# Mutating a minibinder against a Cenarchaeum DUF393 protein

The target was a DUF393 domain-containing protein from an unclassified Cenarchaeum: MQLPIMLYDDTCKMCHRFALVVDALSGSNLTIIGHYTPEGKRIRKQILDDTATDMFWVITKIGAYGGRAAIIPLIQSILTTKDGLGMKHDDAKCSNECNILLRSYSLVTHSRHIPFEVPRDSI

The starting design was a 74-residue minibinder: HEYIIGIFDDLGEVTVIILDENKNLLETTRMTEDEYEEYLKERLKDEFSEEEVEEMVEFGIKNGIPIVKAPAAN

Predicted complex (target, then binder):
């Protein structure tokens, strides 16, 4: 799986919309993966943890950046990226009511950073 | 279309960067969170309800960097 990777909550409508915009702006140069897909679950098991689903992540050769920590890696990936796998946009949807409730109760995402001891070429 | 990147800081302000489809910088400005919300409501009024834009802004506050695709400014 090619880097950089963006993980997003594929059950959240606003998160999915954000991912679609990132895909379009980057020219599909990021590999965009949903948290609850088989690939997203594998990444969380290998690199993150089971509690990582409350924020989006950008995974680079040198580390994983979640939430606000992902801002700069995301901008860098958008501005400097090459061909990626792109995003499949017809996956699971959550209703607007579901999204509103999730935002109301589990709001605060902090920045997280998980550095890699050795740079990775792929995940 | 144009891409509107908001970068939220801890002081309640937003740096707004506007790019065209080729990533050329069209504009950089700075505004409050309330001004940003009203700005997006105006830019997206033909595509999204005010409630939907409010959800986008709340998402952006949570994650710090909303990126929105909008029709080109008139």
């Amino acid at each position: 799986m090619q880097l950089p990777i963006m993980l997003y909550d594929d059950t959240c409508k606003m998160c999915h919309r954000f991912a679609l915009v990132v895909d379009a702006l980057s020219g599909s140069n990021l590999t965009i993966i949903g948290h609850y897909t088989p690939e997203g679950k594998r990444i969380r098991k290998q690199i993150l943890d089971d509690t990582a689903t409350d924020m989006f992540w950008v995974i680079t050769k040198i580390g994983a950046y979640g939430g606000r920590a992902a801002i700069i890696p995301l901008i860098q990936s958008i501005l400097t990226t090459k061909d990626g796998l792109g995003m499949k946009h017809d996956d699971a949807k959550c209703s607007n009511e579901c999204n509103i409730l999730l935002r109301s109760y589990s709001l605060v995402t902090h920045s997280r950073h998980i550095p890699f001891e050795v740079p990775r070429d792929s995940i | 279309h144009e891409y509107i990147i908001g970068i939220f800081d801890d002081l309640g302000e937003v740096t707004v960067i506007i790019l065209d489809e080729n990533k050329n910088l069209l504009e950089t400005t700075r505004m409050t969170e309330d001004e940003y919300e009203e700005y997006l409501k105006e830019r997206l009024k033909d595509e999204f309800s005010e409630e939907e834009v409010e959800e986008m802004v709340e998402f952006g506050i949570k994650n710090g960097i909303p990126i929105v695709k909008a029709p080109a400014a008139n």

The site was largely helical and hydrophobic. One target helix presented M14, C15, R17, F18, V21 and L25 to binder residues including Y3, E55, M56, F59 and I67. Binder I65, on strand 4, lay against target I71 and I75, while the backbone of binder I61 hydrogen-bonded to target R68.

All structures were computed, and effects on binding were inferred from those models rather than measured. Each mutant was built on the baseline, meaning the best design so far, and compared with it.

## E52Q/I65Q

E52Q/I65Q was predicted to be very damaging, and the mutant could not be placed reliably on the target. Binder E52 had only grazed target K13 and M14, whereas I65 had rested on target I71 and I75. A polar amide probably suited that greasy patch poorly, though neither mutation was tested alone.

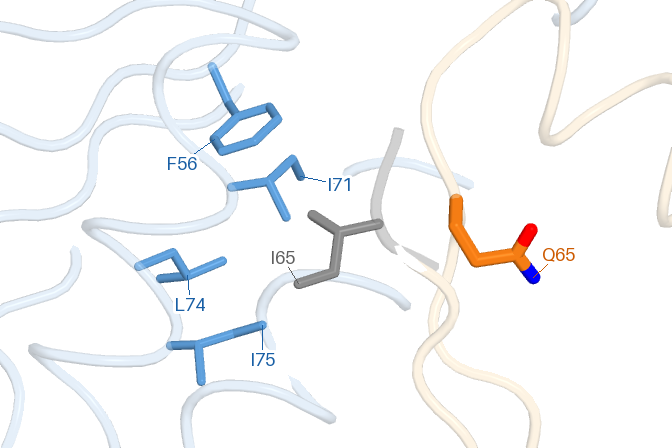
I65Q beside target F56, I71, L74 and I75, with the old side chain gray, the new one orange and target residues blue. Only one of the repeated predictions is pictured each time, with dashes for its possible hydrogen bonds; the description keeps to bonds found in a majority of the models.

## E55D/P66S

With E55D/P66S the modelled interaction got much stronger, and this mutant became the baseline. The shorter acid at 55 still touched target M14, and neither proline nor serine at 66 made a lasting contact. Binder I65 gained target F18, while N63 lost target F56. Removing proline may have let strand 4 settle differently, but the pair did not separate the two effects.

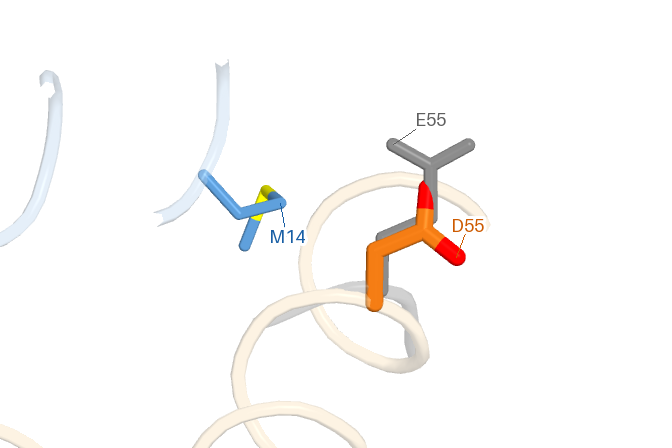
E55D beside target M14, with the old binder laid onto the new pose.

## K23I/G64Y/I65D

K23I/G64Y/I65D ranked far worse and gave no dependable binding geometry. In the baseline, binder K23 had hydrogen-bonded to the backbone of target L25 and I78, G64 had skimmed the surface, and I65 had nestled among target F18, F56, I71 and I75. Burying a carboxylate there was a likely cost, although the other mutations could have contributed.

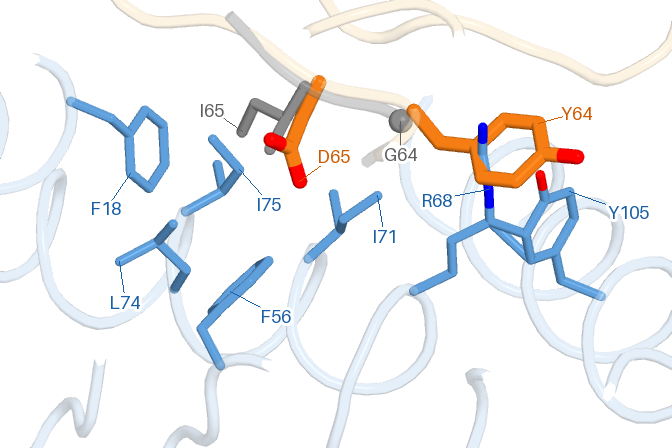
I65D and G64Y laid onto the earlier design's pose, near target F18, F56, R68, I71 and I75.

## I61K/K62R

I61K/K62R was predicted to be harmless but no improvement, so the baseline stayed. Binder position 61 kept its hydrogen bond to target R68, understandably for a bond made through the backbone. Arginine at 62 only brushed that same residue, as lysine had.

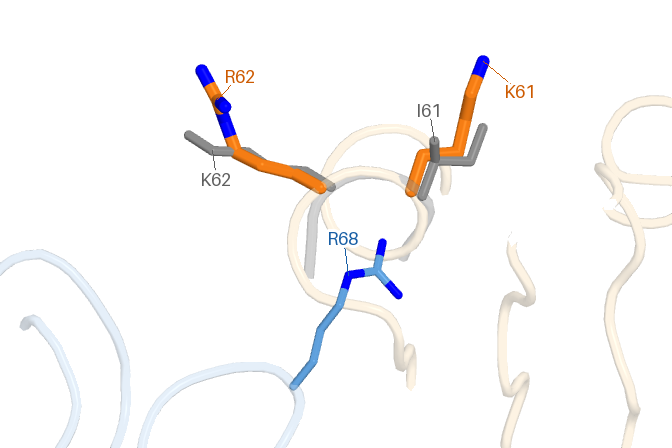
I61K and K62R next to target R68.

## Y39F/I61K/P71K

Y39F/I61K/P71K left the ranking about level and was not kept. Binder positions 39 and 71 had no persistent target contact before or after, and K61 again preserved the backbone bond to target R68.

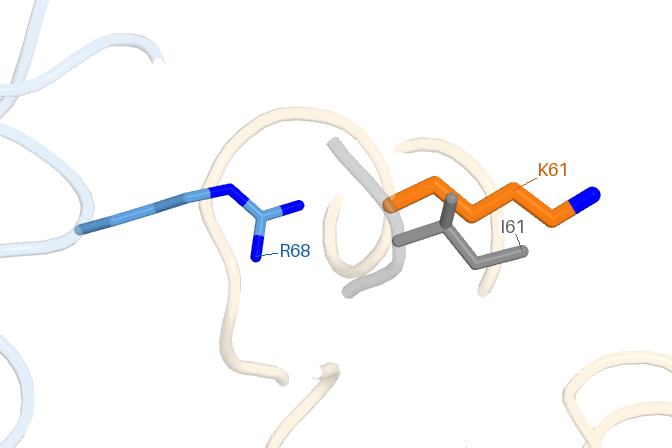
I61K alongside target R68.

## L25K/D55E/K62F

L25K/D55E/K62F was predicted to be advantageous and became the baseline. Where binder K62 had hardly reached target R68, phenylalanine lay against target S104 and L107. The restored E55 stayed on target M14, and binder position 25 remained off the interface. Elsewhere, binder D10 gained a salt bridge to target R68, and K23 reached target L79. The new aromatic packing was a plausible source of the gain, though it was not isolated.

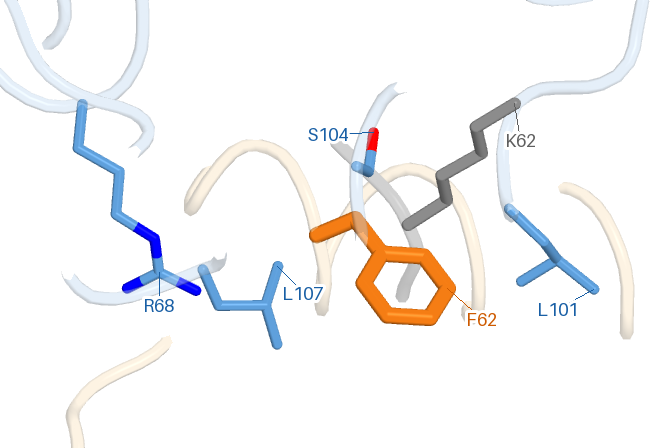
K62F with target R68, L101, S104 and L107.

## L19V/E58F/I65F

L19V/E58F/I65F made the modelled interaction much weaker. The smaller V19 nearly let go of target L25, while F58 found target L101. Binder F65 kept target F18 and I71 but traded F56 and I75 for L74. Hydrophobicity alone may not have sufficed at 65, where a flat ring would fit differently from a branched chain.

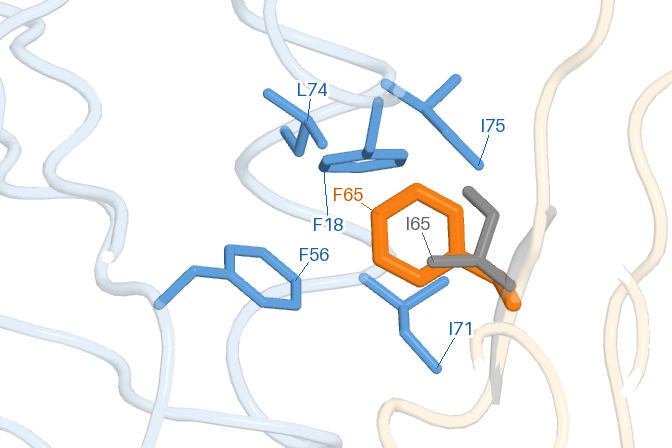
I65F among target F18, F56, I71, L74 and I75.

## Y3D/F8V/F62Y

Y3D/F8V/F62Y was predicted to be very harmful. Binder Y3 had covered target V21, A24 and L25, but aspartate reached only the last. Y62 moved to target S106 and H110. A new backbone hydrogen bond from binder V8 to target R68 apparently could not repay the lost nonpolar packing.

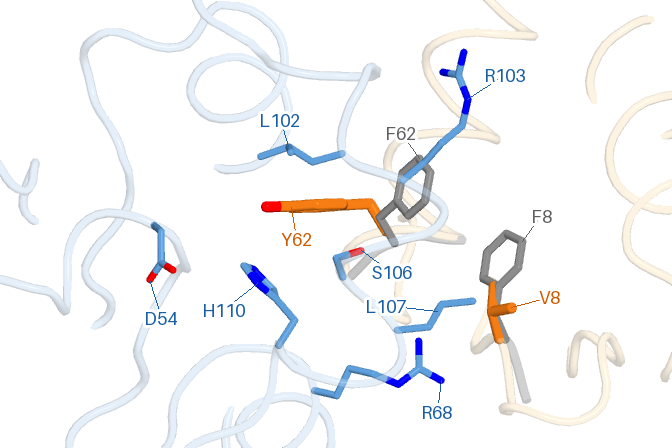
F62Y and F8V near target R68, S106, L107 and H110.

## K23R/K25L/F48E

K23R/K25L/F48E was predicted to be tolerated, without displacing the baseline. Binder R23 retained target L25 and L79 and hydrogen-bonded to the backbone of target I78, while binder position 25 stayed clear. Salt bridges formed from binder E48 to target R17, and from E52 and E55 to target K13. Such pairs often add little at a surface, because water already satisfies the charges.

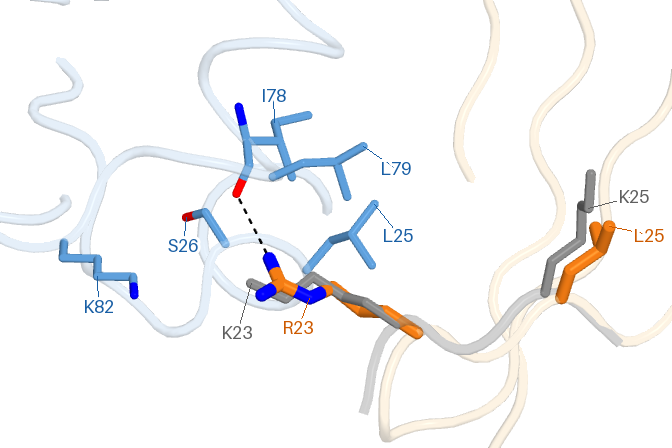
K23R and K25L with target L25, I78, L79 and K82.

## L19M/I61M/G64F

L19M/I61M/G64F ranked about the same and was set aside. Binder F64 spread over target R68, I71 and H110, but position 61 lost its backbone bond and F62 lost target L107. Position 19 exchanged target L25 for L79. Gains and losses may have cancelled.

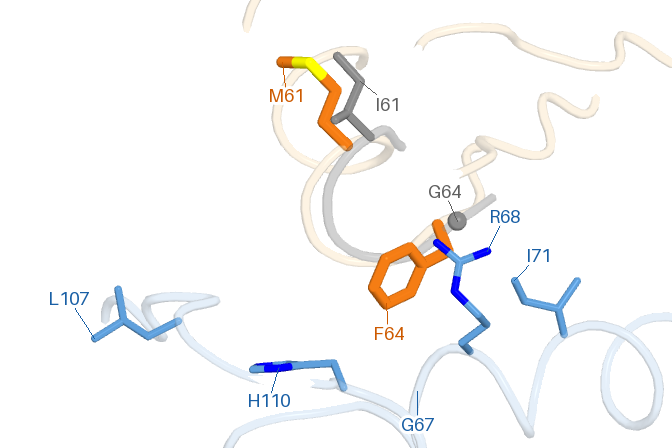
G64F and I61M beside target R68, I71, L107 and H110.

## I7N/N63D

For I7N/N63D, the predicted damage was large. Binder position 7 remained marginal, and D63 kept target F56 while adding a hydrogen bond to target H110. However, binder F59 slipped from target F18 toward C12 and C98, and L19 lost target L25. Those indirect changes may have mattered, since the mutated residues' own contacts explained little.

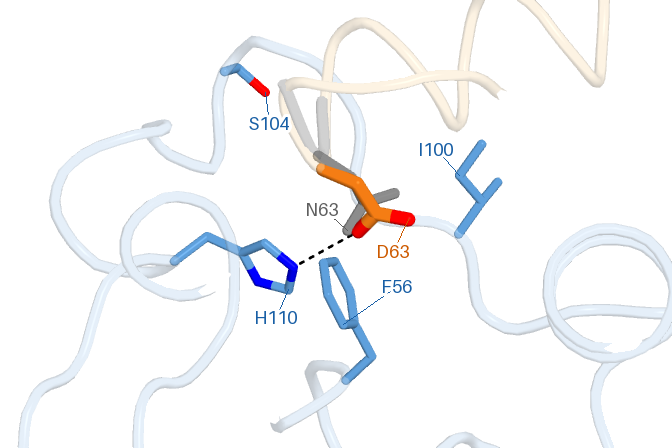
N63D with target F56, I100, S104 and H110.

## Y3T/K23V/I67L

Y3T/K23V/I67L ranked far below the baseline. Binder T3 gave up target V21 and A24, and V23 gave up target L79. L67 added target V22 and L25, yet binder I65 lost target I75 and E55 lost target M14. Wider contact at one position seemed unable to offset these scattered losses.

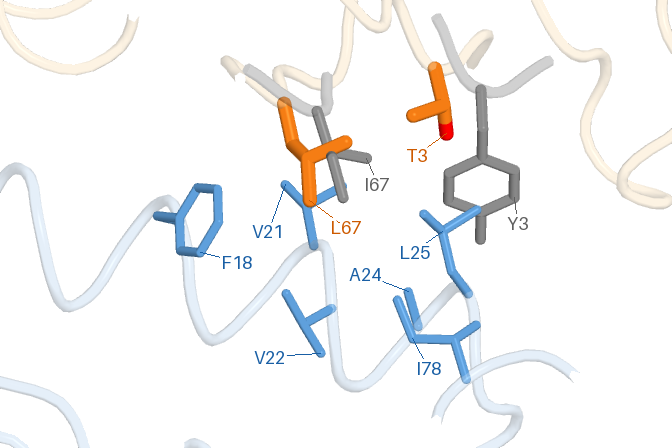
I67L and Y3T against target F18, V21, V22, A24 and L25.

## F8Q/F62L/G64Q

F8Q/F62L/G64Q was predicted to be harmless, and the baseline was unchanged. Binder Q8 made no stable contact, L62 leaned on target R103, and Q64 lay against target R68. The backbone bond from binder I61 disappeared, suggesting that neither it nor a ring at 62 was indispensable in this combination.

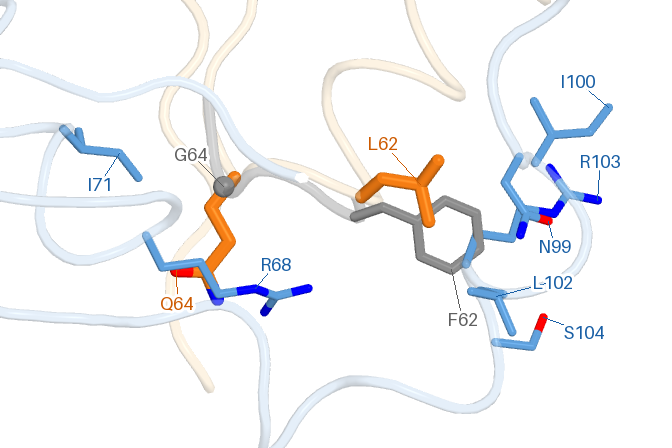
F62L and G64Q near target R68, I71, R103 and S104.

## I5F/M56F/F62K

The I5F/M56F/F62K mutant had a weaker modelled interaction, and its pose shifted. Binder F5 engaged target L25 and I78, and the new ring at 56 kept target M14 and R17. Lysine at 62 left target S104 and L107 for H110 and a hydrogen bond to the D54 backbone. Either the lost packing or the added bulk could have moved the binder.

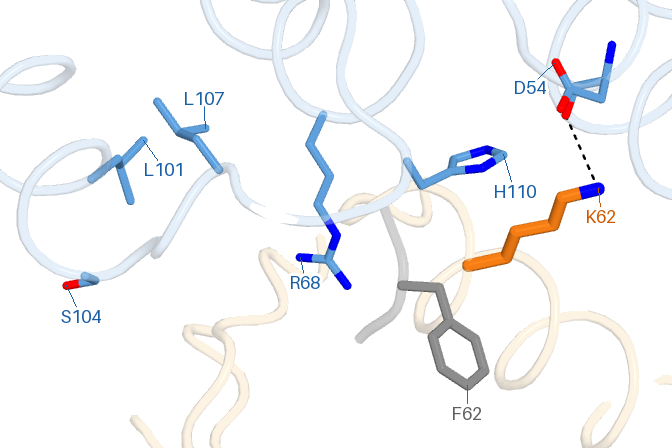
F62K with target D54, S104, L107 and H110.

## K23F/M56Q/I67F

K23F/M56Q/I67F was predicted to be highly damaging. Binder F23 lost target L79, and Q56 lost target R17. Like leucine before it, F67 added target V22 and L25 while binder I65 came away from target I75. Reshaping 67 may have disturbed its strand neighbour, although both mutants also replaced K23.

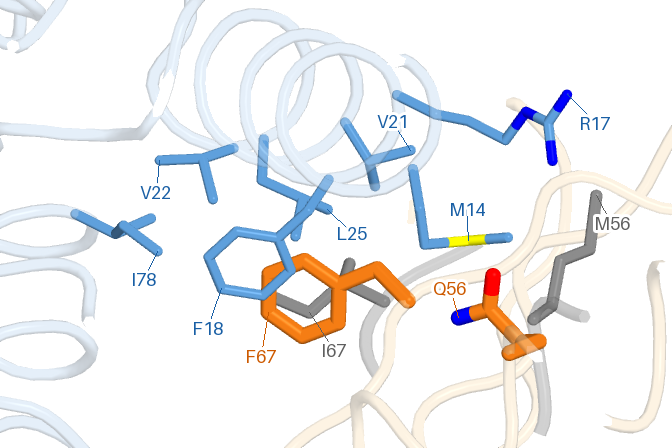
I67F and M56Q along target M14, R17, F18, V21, V22 and L25.

## K23L/E55L/F62Y

With K23L/E55L/F62Y, the ranking fell sharply. Binder L23 no longer reached target L79, and L55 scarcely met target M14. Y62 exchanged target S104 and L107 for packing and a hydrogen bond with H110, perhaps because its hydroxyl favored a polar partner.

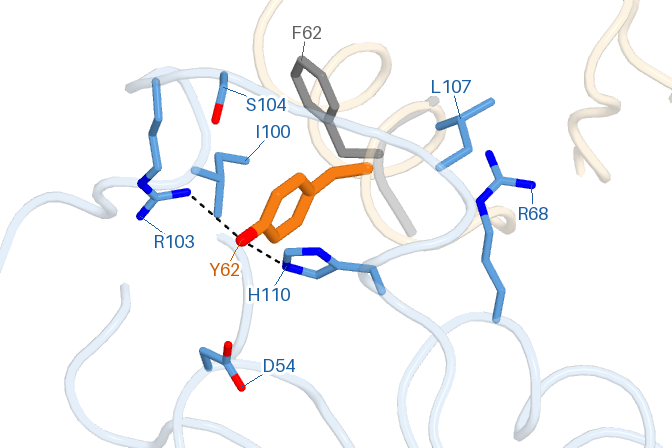
F62Y near target R68, S104, L107 and H110.

## K23Y/F62E

K23Y/F62E greatly weakened the modelled interaction. Binder Y23 kept only target L25. E62 hydrogen-bonded to target R68 and H110 and touched Y105, but binder I65 lost target F56 and I75. The new polar contacts appeared to be poor compensation for looser hydrophobic packing.

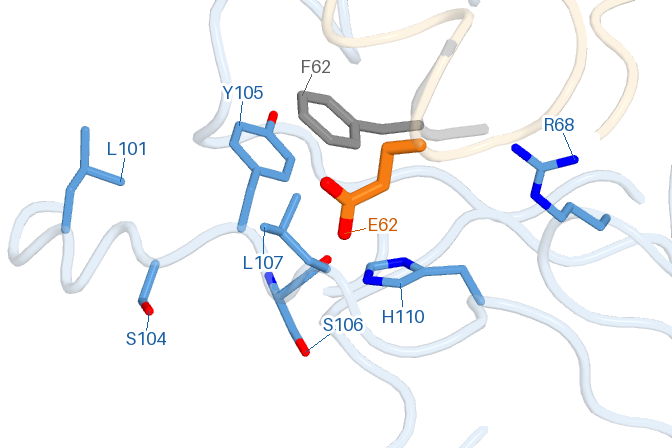
F62E among target R68, S104, Y105, L107 and H110.

## Y3V/E52D

Y3V/E52D ranked much worse. Binder D52 formed a salt bridge with target K13, but V3 lost target V21 and A24, just as aspartate and threonine had. Since valine is nonpolar, the common deficit was probably the reach and breadth of the tyrosine ring.

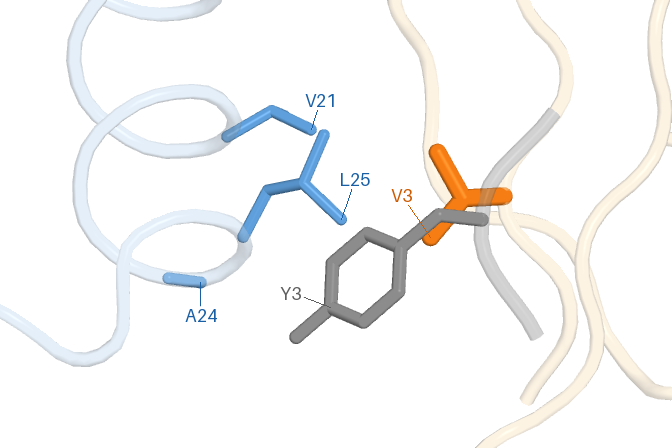
Y3V beside target V21, A24 and L25.

## E55V/F59Y

E55V/F59Y was predicted to be harmful. Binder V55 still touched target M14, whereas Y59 kept target M14 and C15 but lost F18 and I100. The added hydroxyl may have been hard to accommodate in those nonpolar surroundings, though losing the charge at 55 could also have counted.

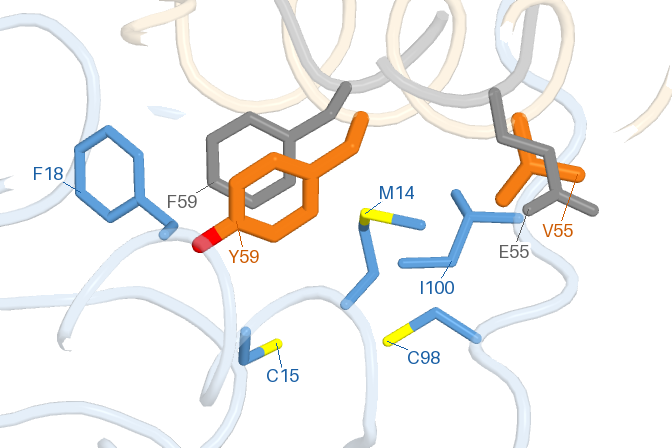
F59Y and E55V with target M14, C15, F18, C98 and I100.

## The resulting design and what the target favors

The best design came from the L25K/D55E/K62F mutant: HEYIIGIFDDLGEVTVIILDENKNKLETTRMTEDEYEEYLKERLKDEFSEEEVEEMVEFGIFNGISIVKAPAAN

It ranked far better than the start, with a confidently predicted interface. Because position 55 had returned to glutamate, its net mutations were L25K/K62F/P66S.

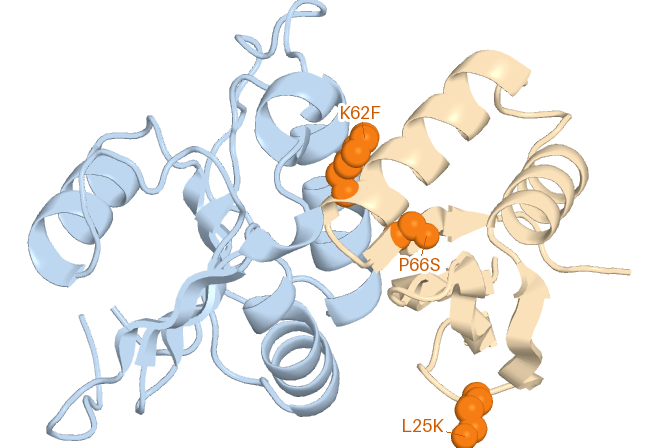
The final complex, with the target pale blue, the binder pale orange and side chains that differ from the start as orange spheres.

The predictions favored a closely fitted hydrophobic face. On strand 4, that meant isoleucine at 65 against target F18, F56, I71 and I75, and isoleucine at 67 against target F18 and V21, with serine between them in the improved designs. On helix 2, it meant F59 against target M14, C15, F18 and I100, supported by M56 on target M14 and R17, plus a nonpolar residue at 62, either phenylalanine or, in one combination, leucine. Around target L25, the models preferred a broad ring at binder position 3 and a long, basic lysine or arginine at 23.

The predictions disfavored mutants with polar or aromatic residues at 65, small residues at 3, hydrophobic replacements at 23, leucine or phenylalanine at 67, tyrosine at 59, and tyrosine or a charge at 62. Because mutations always came in groups, each preference remained an inference. Extra salt bridges and hydrogen bonds did not rescue predicted binding when the main hydrophobic packing was lost.